Designing a nanobody against an excisionase family DNA binding protein

The target is an excisionase family DNA binding protein from Microbacteriaceae, or possibly one domain of it.

Target sequence: MRLLRKGPILTTRRAAEYCGLAEQTLRNLLHERRGPKAYKQGRLNAFYADDLDEWLATRISDPDAPVGKKSARATTI

Starting nanobody, numbered sequentially like the target: QLQLVESGGGLVQAGGSMRLSCAASRNIDISVMGWHRQAPGKQRELVAKIVPRRTYYADSVKGRFTISRDNTKNTVYLQMNSLKVEDTAVYYCAAPDFPLDADYWGQGTQVTVSS

The predicted pose of the binder on its target:
Amino acid sequence: MRLLRKGPILTTRRAAEYCGLAEQTLRNLLHERRGPKAYKQGRLNAFYADDLDEWLATRISDPDAPVGKKSARATTI
Amino acid sequence: QLQLVESGGGLVQAGGSMRLSCAASRNIDISVMGWHRQAPGKQRELVAKIVPRRTYYADSVKGRFTISRDNTKNTVYLQMNSLKVEDTAVYYCAAPDFPLDADYWGQGTQVTVSS
């Protein structure tokens, strides 16, 4: 056994819930080829939790300057 | 919009412990979270990150810091033990803005470790 696949195959809706995303957000990311690794089950996408974790881990990278709520305090003029 | 609120920073003596908290405004937005820090005159660095089944740490903090999550409170924690003067920094939590390939950041909380 060289790669571990854990848990049941998740649908797109379940994968979005797992990642903390709206389903439409995940669908948009997949269309733009910016989403997690997906498999085909007929016409439908399927996901493994391990692949979702791997994808999520890439979304926090080395830091840039903070960009969060930068306009909320400095620009109420 | 996702808002992140940090708390728990302050002054602590070397060898001491401190717990930072990062509360998220929405439950589903904390599936992936990172703690970063920036010391005076240095670039900001990743300290720890958490995903649903895994945690990751910078080498400089392994064995001393623990990231954890309480899904019932939409809160991610950074437990910092065996603190050293070089841990002095502003600590930021961050979470991805998935549609925009950008991150949300908290305002930061100061941690000062005195010898």

All structures and outcomes here are computed predictions, untested by experiment.

Round 1. How does the nanobody fare with p.Ile28Asn + p.Val51Tyr? Prediction: It comes out far behind the starting design, which remains the running best. Originally, CDR1 Ile28 rests on target Gly20, and CDR2 Val51 fits against target Asp53, Leu56 and Ala57. The variant has no reliable placement. Tyrosine may be too large to sit against that helix, but the polar asparagine could also contribute.

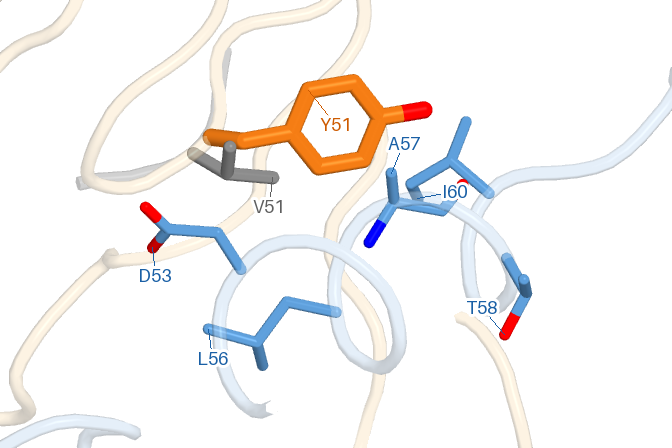
The p.Val51Tyr swap, overlaid on the earlier pose near target Asp53, Leu56 and Ala57, with the old side chain gray, the new one orange and target residues blue. Throughout, dashed lines are the polar contacts of just the one model drawn; the text goes by what most predictions agree on, which may be fewer bonds.

Round 2. What does p.Arg53Asn do in CDR2? Prediction: The variant is about level in silico, and the swap is not kept. The binder's arginine lies against target Ala49, whereas the shorter, neutral asparagine hydrogen-bonds to target Tyr18. The exchange appears roughly even.

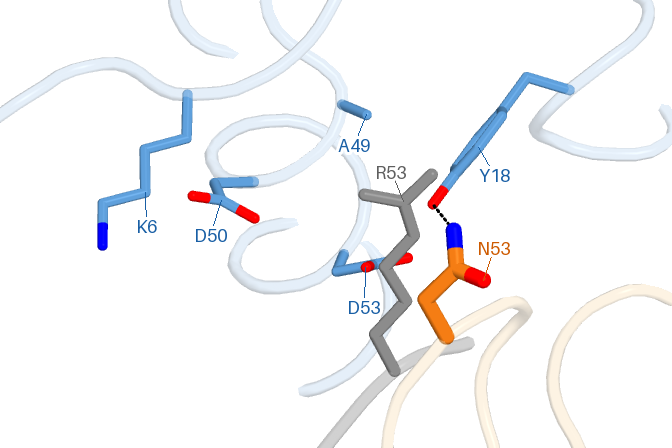
The p.Arg53Asn swap beside target Tyr18, Ala49, Asp50 and Asp53.

Round 3. What follows from p.Leu100Ile in CDR3? Prediction: Expected binding is essentially unchanged, so the starting design stays. Binder Leu100 only grazes target Arg34, while isoleucine makes a backbone hydrogen bond to target Arg59. Neither side chain packs closely on the target, which may explain the indifference.

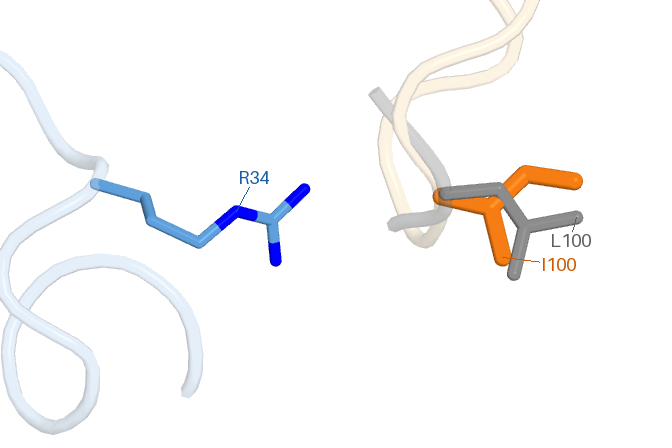
The p.Leu100Ile swap near target Arg34.

Round 4. How does p.Ser31Ala + p.Arg54Tyr compare? Prediction: It outperforms the starting design in silico and becomes the running best. In CDR1, Ala31 gives up serine's hydrogen bond to the backbone of target Cys19 but packs against target Cys19 and Leu56, a setting suited to a methyl group. In CDR2, where Arg54 has no lasting contact, tyrosine hydrogen-bonds to target Asp50 and leans on target Asp53. Binder Arg53 gains a hydrogen bond to target Tyr18 and a salt bridge to target Asp53, while framework Arg44 leaves target Pro63. Either swap, or both, could supply the gain.

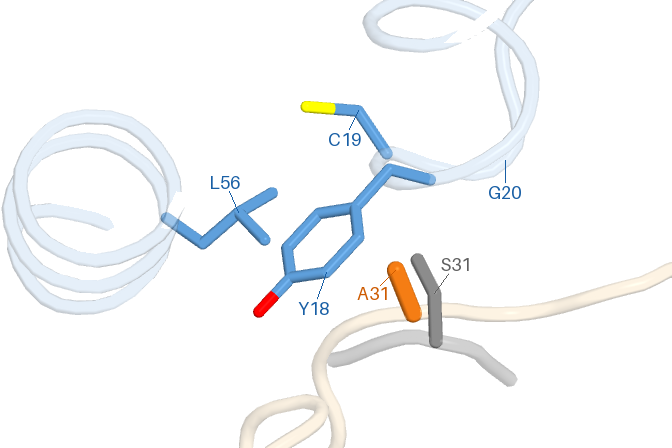
The p.Ser31Ala swap near target Cys19 and Leu56, with the old binder overlaid on the new pose.

Round 5. What is the effect of p.Asp103Leu in CDR3? Prediction: The variant is expected to be a stronger binder and takes over as the running best. Aspartate and leucine alike only brush target Arg59 and Ile60, so direct contacts do not explain the result. The pose shifts, and removing a charge near nonpolar target Ile60 may help.

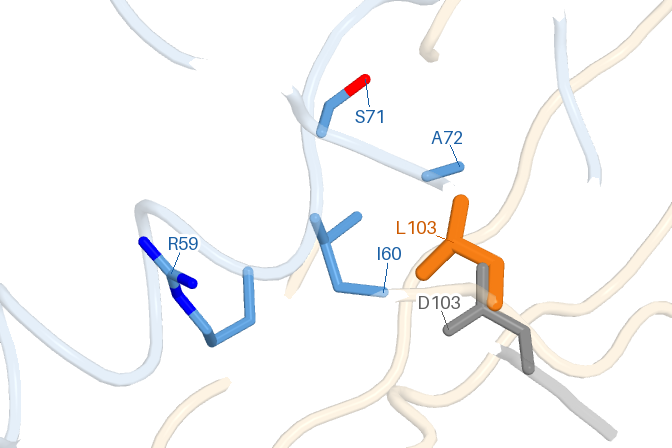
The p.Asp103Leu swap with target Arg59, Ile60, Ser71 and Ala72.

Round 6. Where does p.Asp29Lys + p.Pro99Leu land? Prediction: It comes out ahead, and both swaps join the running best. CDR1 Asp29 hardly reaches target Gly20, whereas lysine packs there and hydrogen-bonds to the backbone of target Glu17 and Tyr18. A positive side chain plausibly suits the exposed carbonyls at this helix end. In CDR3, Leu99 preserves proline's backbone hydrogen bond to target Arg34. Binder Asp101 also gains a salt bridge to that arginine, and binder Leu103 settles against target Ile60. The contributions of the swaps cannot be separated.

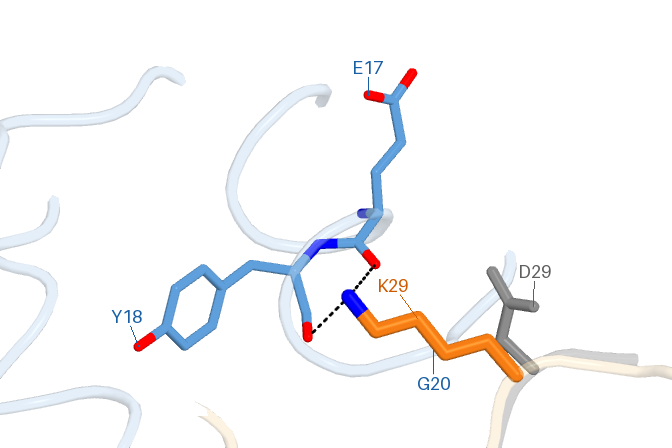
The p.Asp29Lys swap beside target Glu17, Tyr18 and Gly20.

Round 7. What happens with p.Arg53Thr + p.Phe98Asp? Prediction: The pair underperforms badly in silico and is dropped. CDR3 Phe98 nestles among target Leu21, Trp55, Leu56 and Arg59, its backbone bonding to target Arg34; aspartate merely skims target Leu21 and Thr25. CDR2 Arg53, by now salt-bridged to target Asp50, becomes a threonine that hydrogen-bonds to target Asp53. The pose shifts, bringing binder Leu100 onto target Trp55 and Arg59 but breaking hydrogen bonds from binder His36, Leu46 and Tyr54. Replacing a ring with a charge at a hydrophobic patch is a likely cause, though not an isolated one.

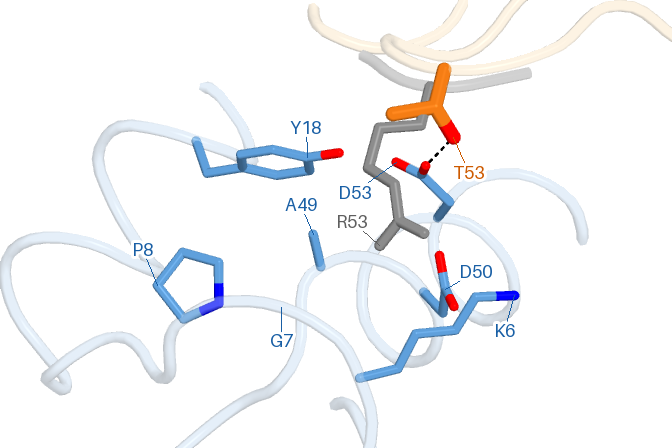
The p.Arg53Thr swap near target Ala49, Asp50 and Asp53.

Round 8. How does the design respond to p.Lys29Asn + p.Pro96Glu? Prediction: It is expected to be a much weaker binder, and neither swap is kept. No trustworthy pose emerges. Asparagine may be too short for the bonds that CDR1 Lys29 makes to the target backbone. Glutamate replaces the rigid ring of CDR3 Pro96, which sits on target Arg59 and Ile60, and could disturb both packing and loop shape.

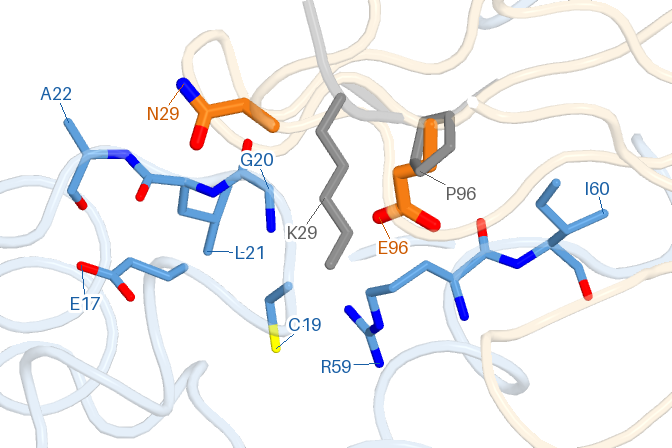
The p.Lys29Asn + p.Pro96Glu swaps, overlaid on the earlier pose near target Glu17, Gly20, Arg59 and Ile60.

Round 9. What comes of p.Pro52Ala + p.Phe98Lys? Prediction: The variant falls far behind the running best and is set aside. Its placement is uncertain. Alanine offers less surface than CDR2 Pro52 to target Tyr18 and Leu56, and lysine puts a charge where CDR3 Phe98 meets the hydrophobic patch. With round 7, this suggests that the patch disfavors either charge, although both rounds include another swap.

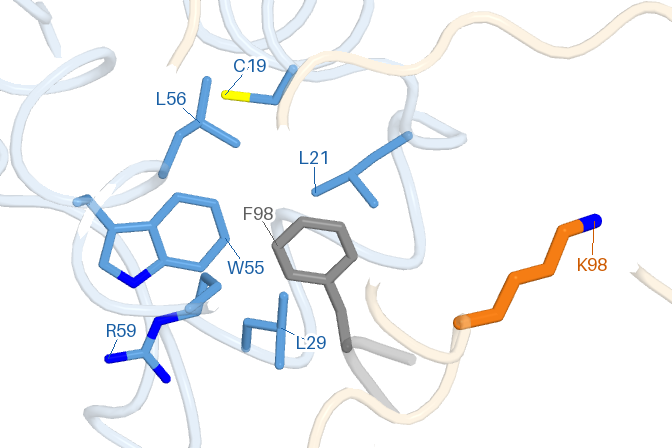
The p.Phe98Lys swap, overlaid on the earlier pose among target Leu21, Trp55, Leu56 and Arg59.

Round 10. What does p.Val51Ile do in CDR2? Prediction: It underperforms by a wide margin in silico, so valine stays. Isoleucine touches target Asp53, Leu56 and Ala57 just as valine does. Nearby, binder Tyr54 loses its hydrogen bond to target Asp50, and binder Arg53 comes to rest on target Asp53. These changes only partly explain so large a drop. The site may be too tight for an extra carbon, which would also fit the tyrosine result in round 1.

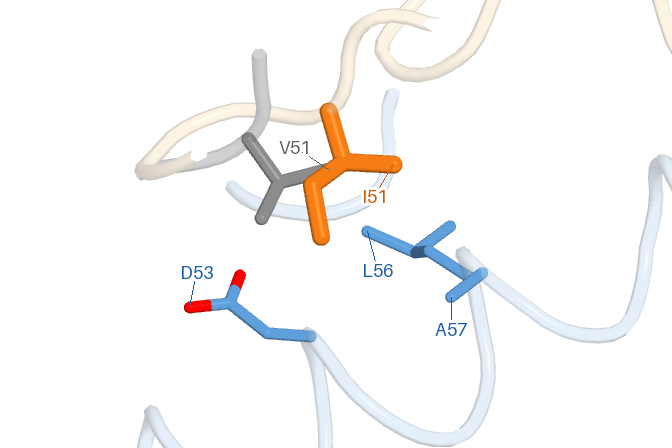
The p.Val51Ile swap against target Asp53, Leu56 and Ala57.

Round 11. How does p.Arg53Ser + p.Asp101Gly fare? Prediction: A far weaker binder is expected, and the running best stands. CDR3 Asp101 forms salt bridges with target Arg34 and Arg59, which glycine cannot replace. In CDR2, serine hydrogen-bonds to target Tyr18 and Asp53 but forfeits arginine's salt bridge to target Asp50. The pose moves, and binder Leu46, Tyr54 and Tyr56 each lose an interaction. Lost charge pairing in either loop could be responsible.

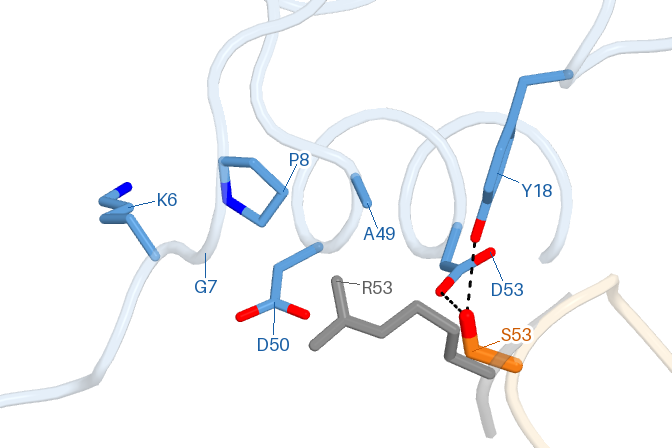
The p.Arg53Ser swap beside target Tyr18, Asp50 and Asp53.

Round 12. What is the effect of p.Ala31Trp + p.Arg53Asp? Prediction: This pair comes out far behind and is discarded. With no dependable pose, only the old contacts offer clues. Tryptophan may overfill the space of CDR1 Ala31 against target Cys19 and Leu56. In CDR2, aspartate could repel target Asp50, the partner of binder Arg53.

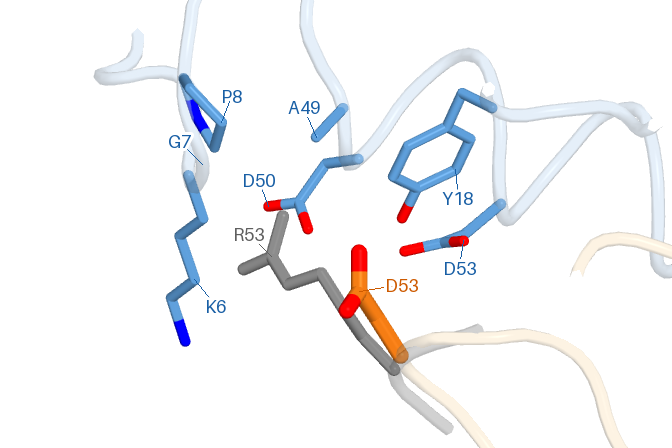
The p.Arg53Asp swap, overlaid on the earlier pose near target Ala49, Asp50 and Asp53.

Round 13. What follows from p.Gly34Phe + p.Tyr54Lys? Prediction: The variant heavily underperforms in silico and is not kept. CDR1 Gly34 scarcely meets target Ile60, whereas phenylalanine packs against it. In CDR2, lysine loses tyrosine's hydrogen bond and packing at target Asp50 and Asp53, despite its complementary charge. The pose shifts: binder Leu103 gains a backbone hydrogen bond with target Gly68, but binder Val32, His36 and Leu46 lose interactions along target Ile60 to Asp62. The added ring may push that stretch away.

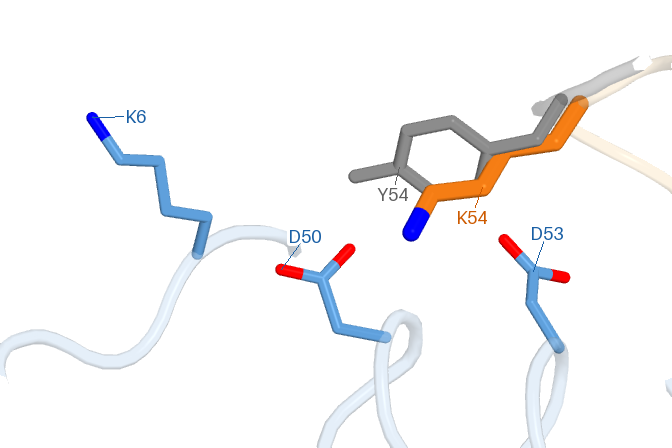
The p.Tyr54Lys swap with target Lys6, Asp50 and Asp53.

Round 14. Where does p.Arg53Tyr + p.Pro96Val land? Prediction: It is expected to be a much weaker binder, leaving the running best unchanged. The complex cannot be modelled with confidence. Tyrosine lacks the charge that pairs CDR2 Arg53 with target Asp50. Valine is nonpolar, but may not hold CDR3 against target Arg59 and Ile60 as proline does.

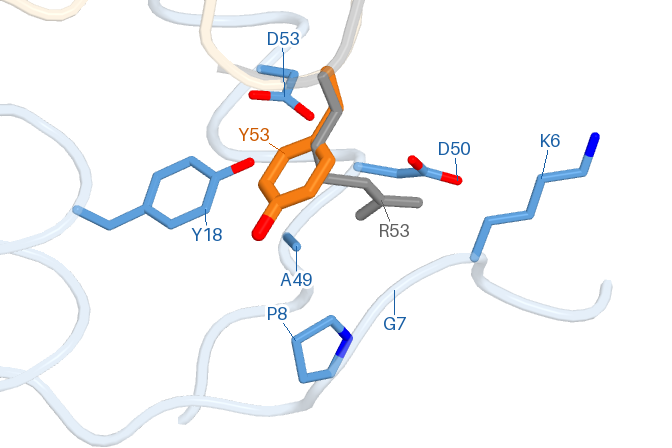
The p.Arg53Tyr swap, overlaid on the earlier pose beside target Tyr18, Ala49 and Asp50.

Round 15. How does p.Pro52His + p.Leu100Trp compare? Prediction: It ends up far behind, and both swaps are dropped. No convincing pose is found. Histidine is larger and more polar than CDR2 Pro52 and may fit poorly against target Tyr18 and Leu56. Tryptophan adds bulk to CDR3 where leucine only grazes target Arg34, and could also interfere.

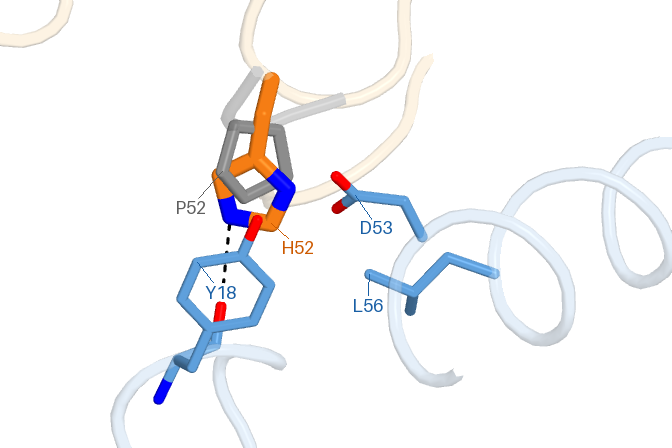
The p.Pro52His swap near target Tyr18, Asp53 and Leu56.

Round 16. What does p.Lys29Arg do in CDR1? Prediction: It roughly ties with the running best in silico, so lysine stays. Arginine retains the hydrogen bonds to the backbone of target Glu17 and Tyr18, although the pose shifts and packing against target Gly20 disappears. Either long, positive donor appears to serve here.

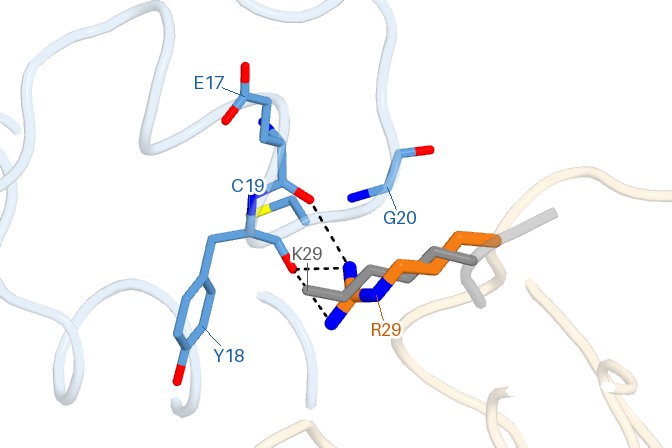
The p.Lys29Arg swap beside target Glu17, Tyr18, Cys19 and Gly20.

Round 17. What happens with p.Ala31Phe + p.Pro96Glu? Prediction: The pair underperforms severely in silico and is set aside. Its binding geometry is unresolved. Phenylalanine in CDR1 may crowd target Cys19 and Leu56, where alanine fits. Glutamate in CDR3 might in principle pair with target Arg59, but it removes proline's packing there and on target Ile60. Either swap could account for the loss.

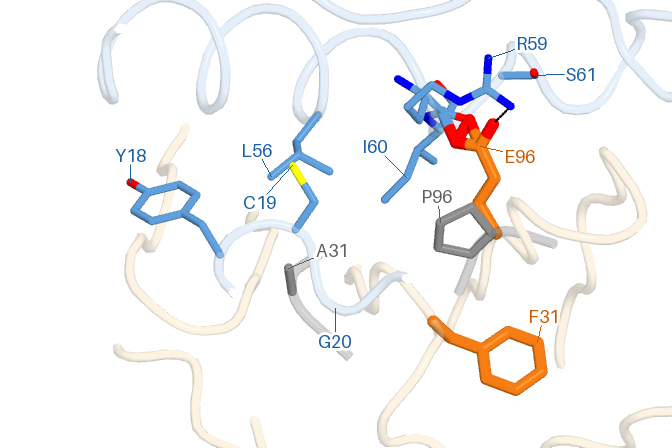
The p.Ala31Phe + p.Pro96Glu swaps with target Cys19, Leu56, Arg59 and Ile60.

Round 18. How does the design respond to p.Gly34Met + p.Ala94Leu? Prediction: It is expected to be a far weaker binder, and neither swap is adopted. CDR1 Gly34 and CDR3 Ala94 make only glancing contact with target Ile60, and the variant has no reliable pose. Larger side chains may crowd that residue or disturb the nanobody's own packing, so light contact need not mean spare room.

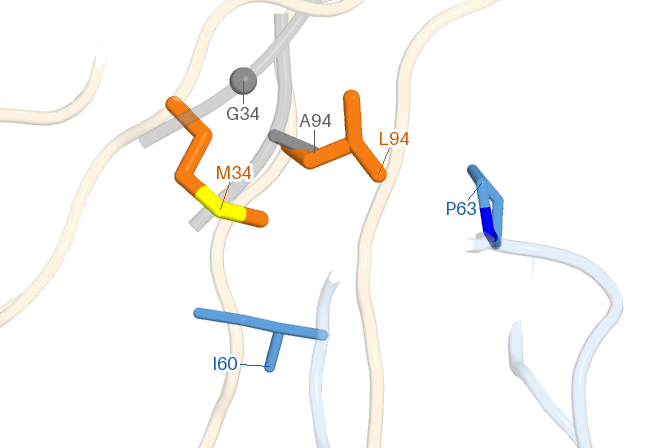
The p.Gly34Met + p.Ala94Leu swaps near target Ile60 and Pro63.

The overall best is the design from round 6, carrying p.Asp29Lys + p.Ser31Ala + p.Arg54Tyr + p.Pro99Leu + p.Asp103Leu. It comes out far ahead of the start in the prediction, with a confidently modelled interface.

Final sequence: QLQLVESGGGLVQAGGSMRLSCAASRNIKIAVMGWHRQAPGKQRELVAKIVPRYTYYADSVKGRFTISRDNTKNTVYLQMNSLKVEDTAVYYCAAPDFLLDALYWGQGTQVTVSS

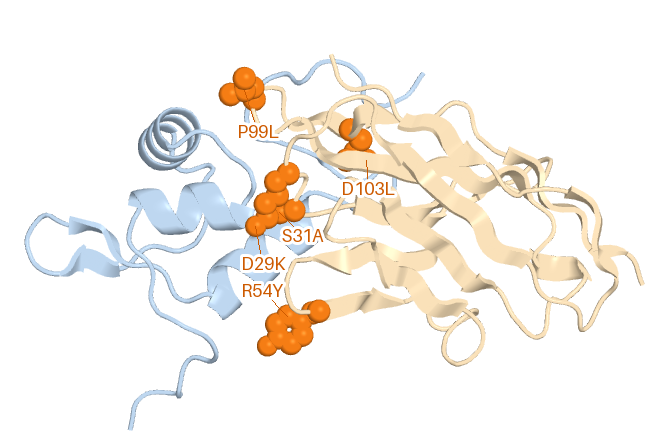
The whole final complex, with the target pale blue, the binder pale orange and side chains that differ from the start as orange spheres.

For this target, the predictions favor a closely fitted, nonpolar surface against the helix bearing target Trp55, Leu56 and Arg59, and against neighboring Ile60. The binder supplies it with aromatic Phe98, compact Ala31, Val32 and Val51, and rigid Pro52 and Pro96. At the edge, leucine is favored over aspartate at binder position 103. Framework His36, Arg44, Leu46 and Trp105 hold the target loop from Ser61 to Pro63, and binder Lys49 bonds to the target backbone, though none of these is varied.

Around that core, the predictions favor a long, positive donor at binder position 29 for the backbone of target Glu17 and Tyr18, binder Tyr54 and Arg53 facing target Asp50, and an acidic binder Asp101 for target Arg34 and Arg59. Binder position 53 tolerates asparagine in the starting design, so arginine may not be essential.

The predictions argue against even slightly enlarging binder Val51. Less certainly, because the evidence comes from paired swaps, they also disfavor bulk at binder positions 31, 34 and 94, a charge at 98, replacing the prolines at 52 and 96, and giving up binder Tyr54 or Asp101.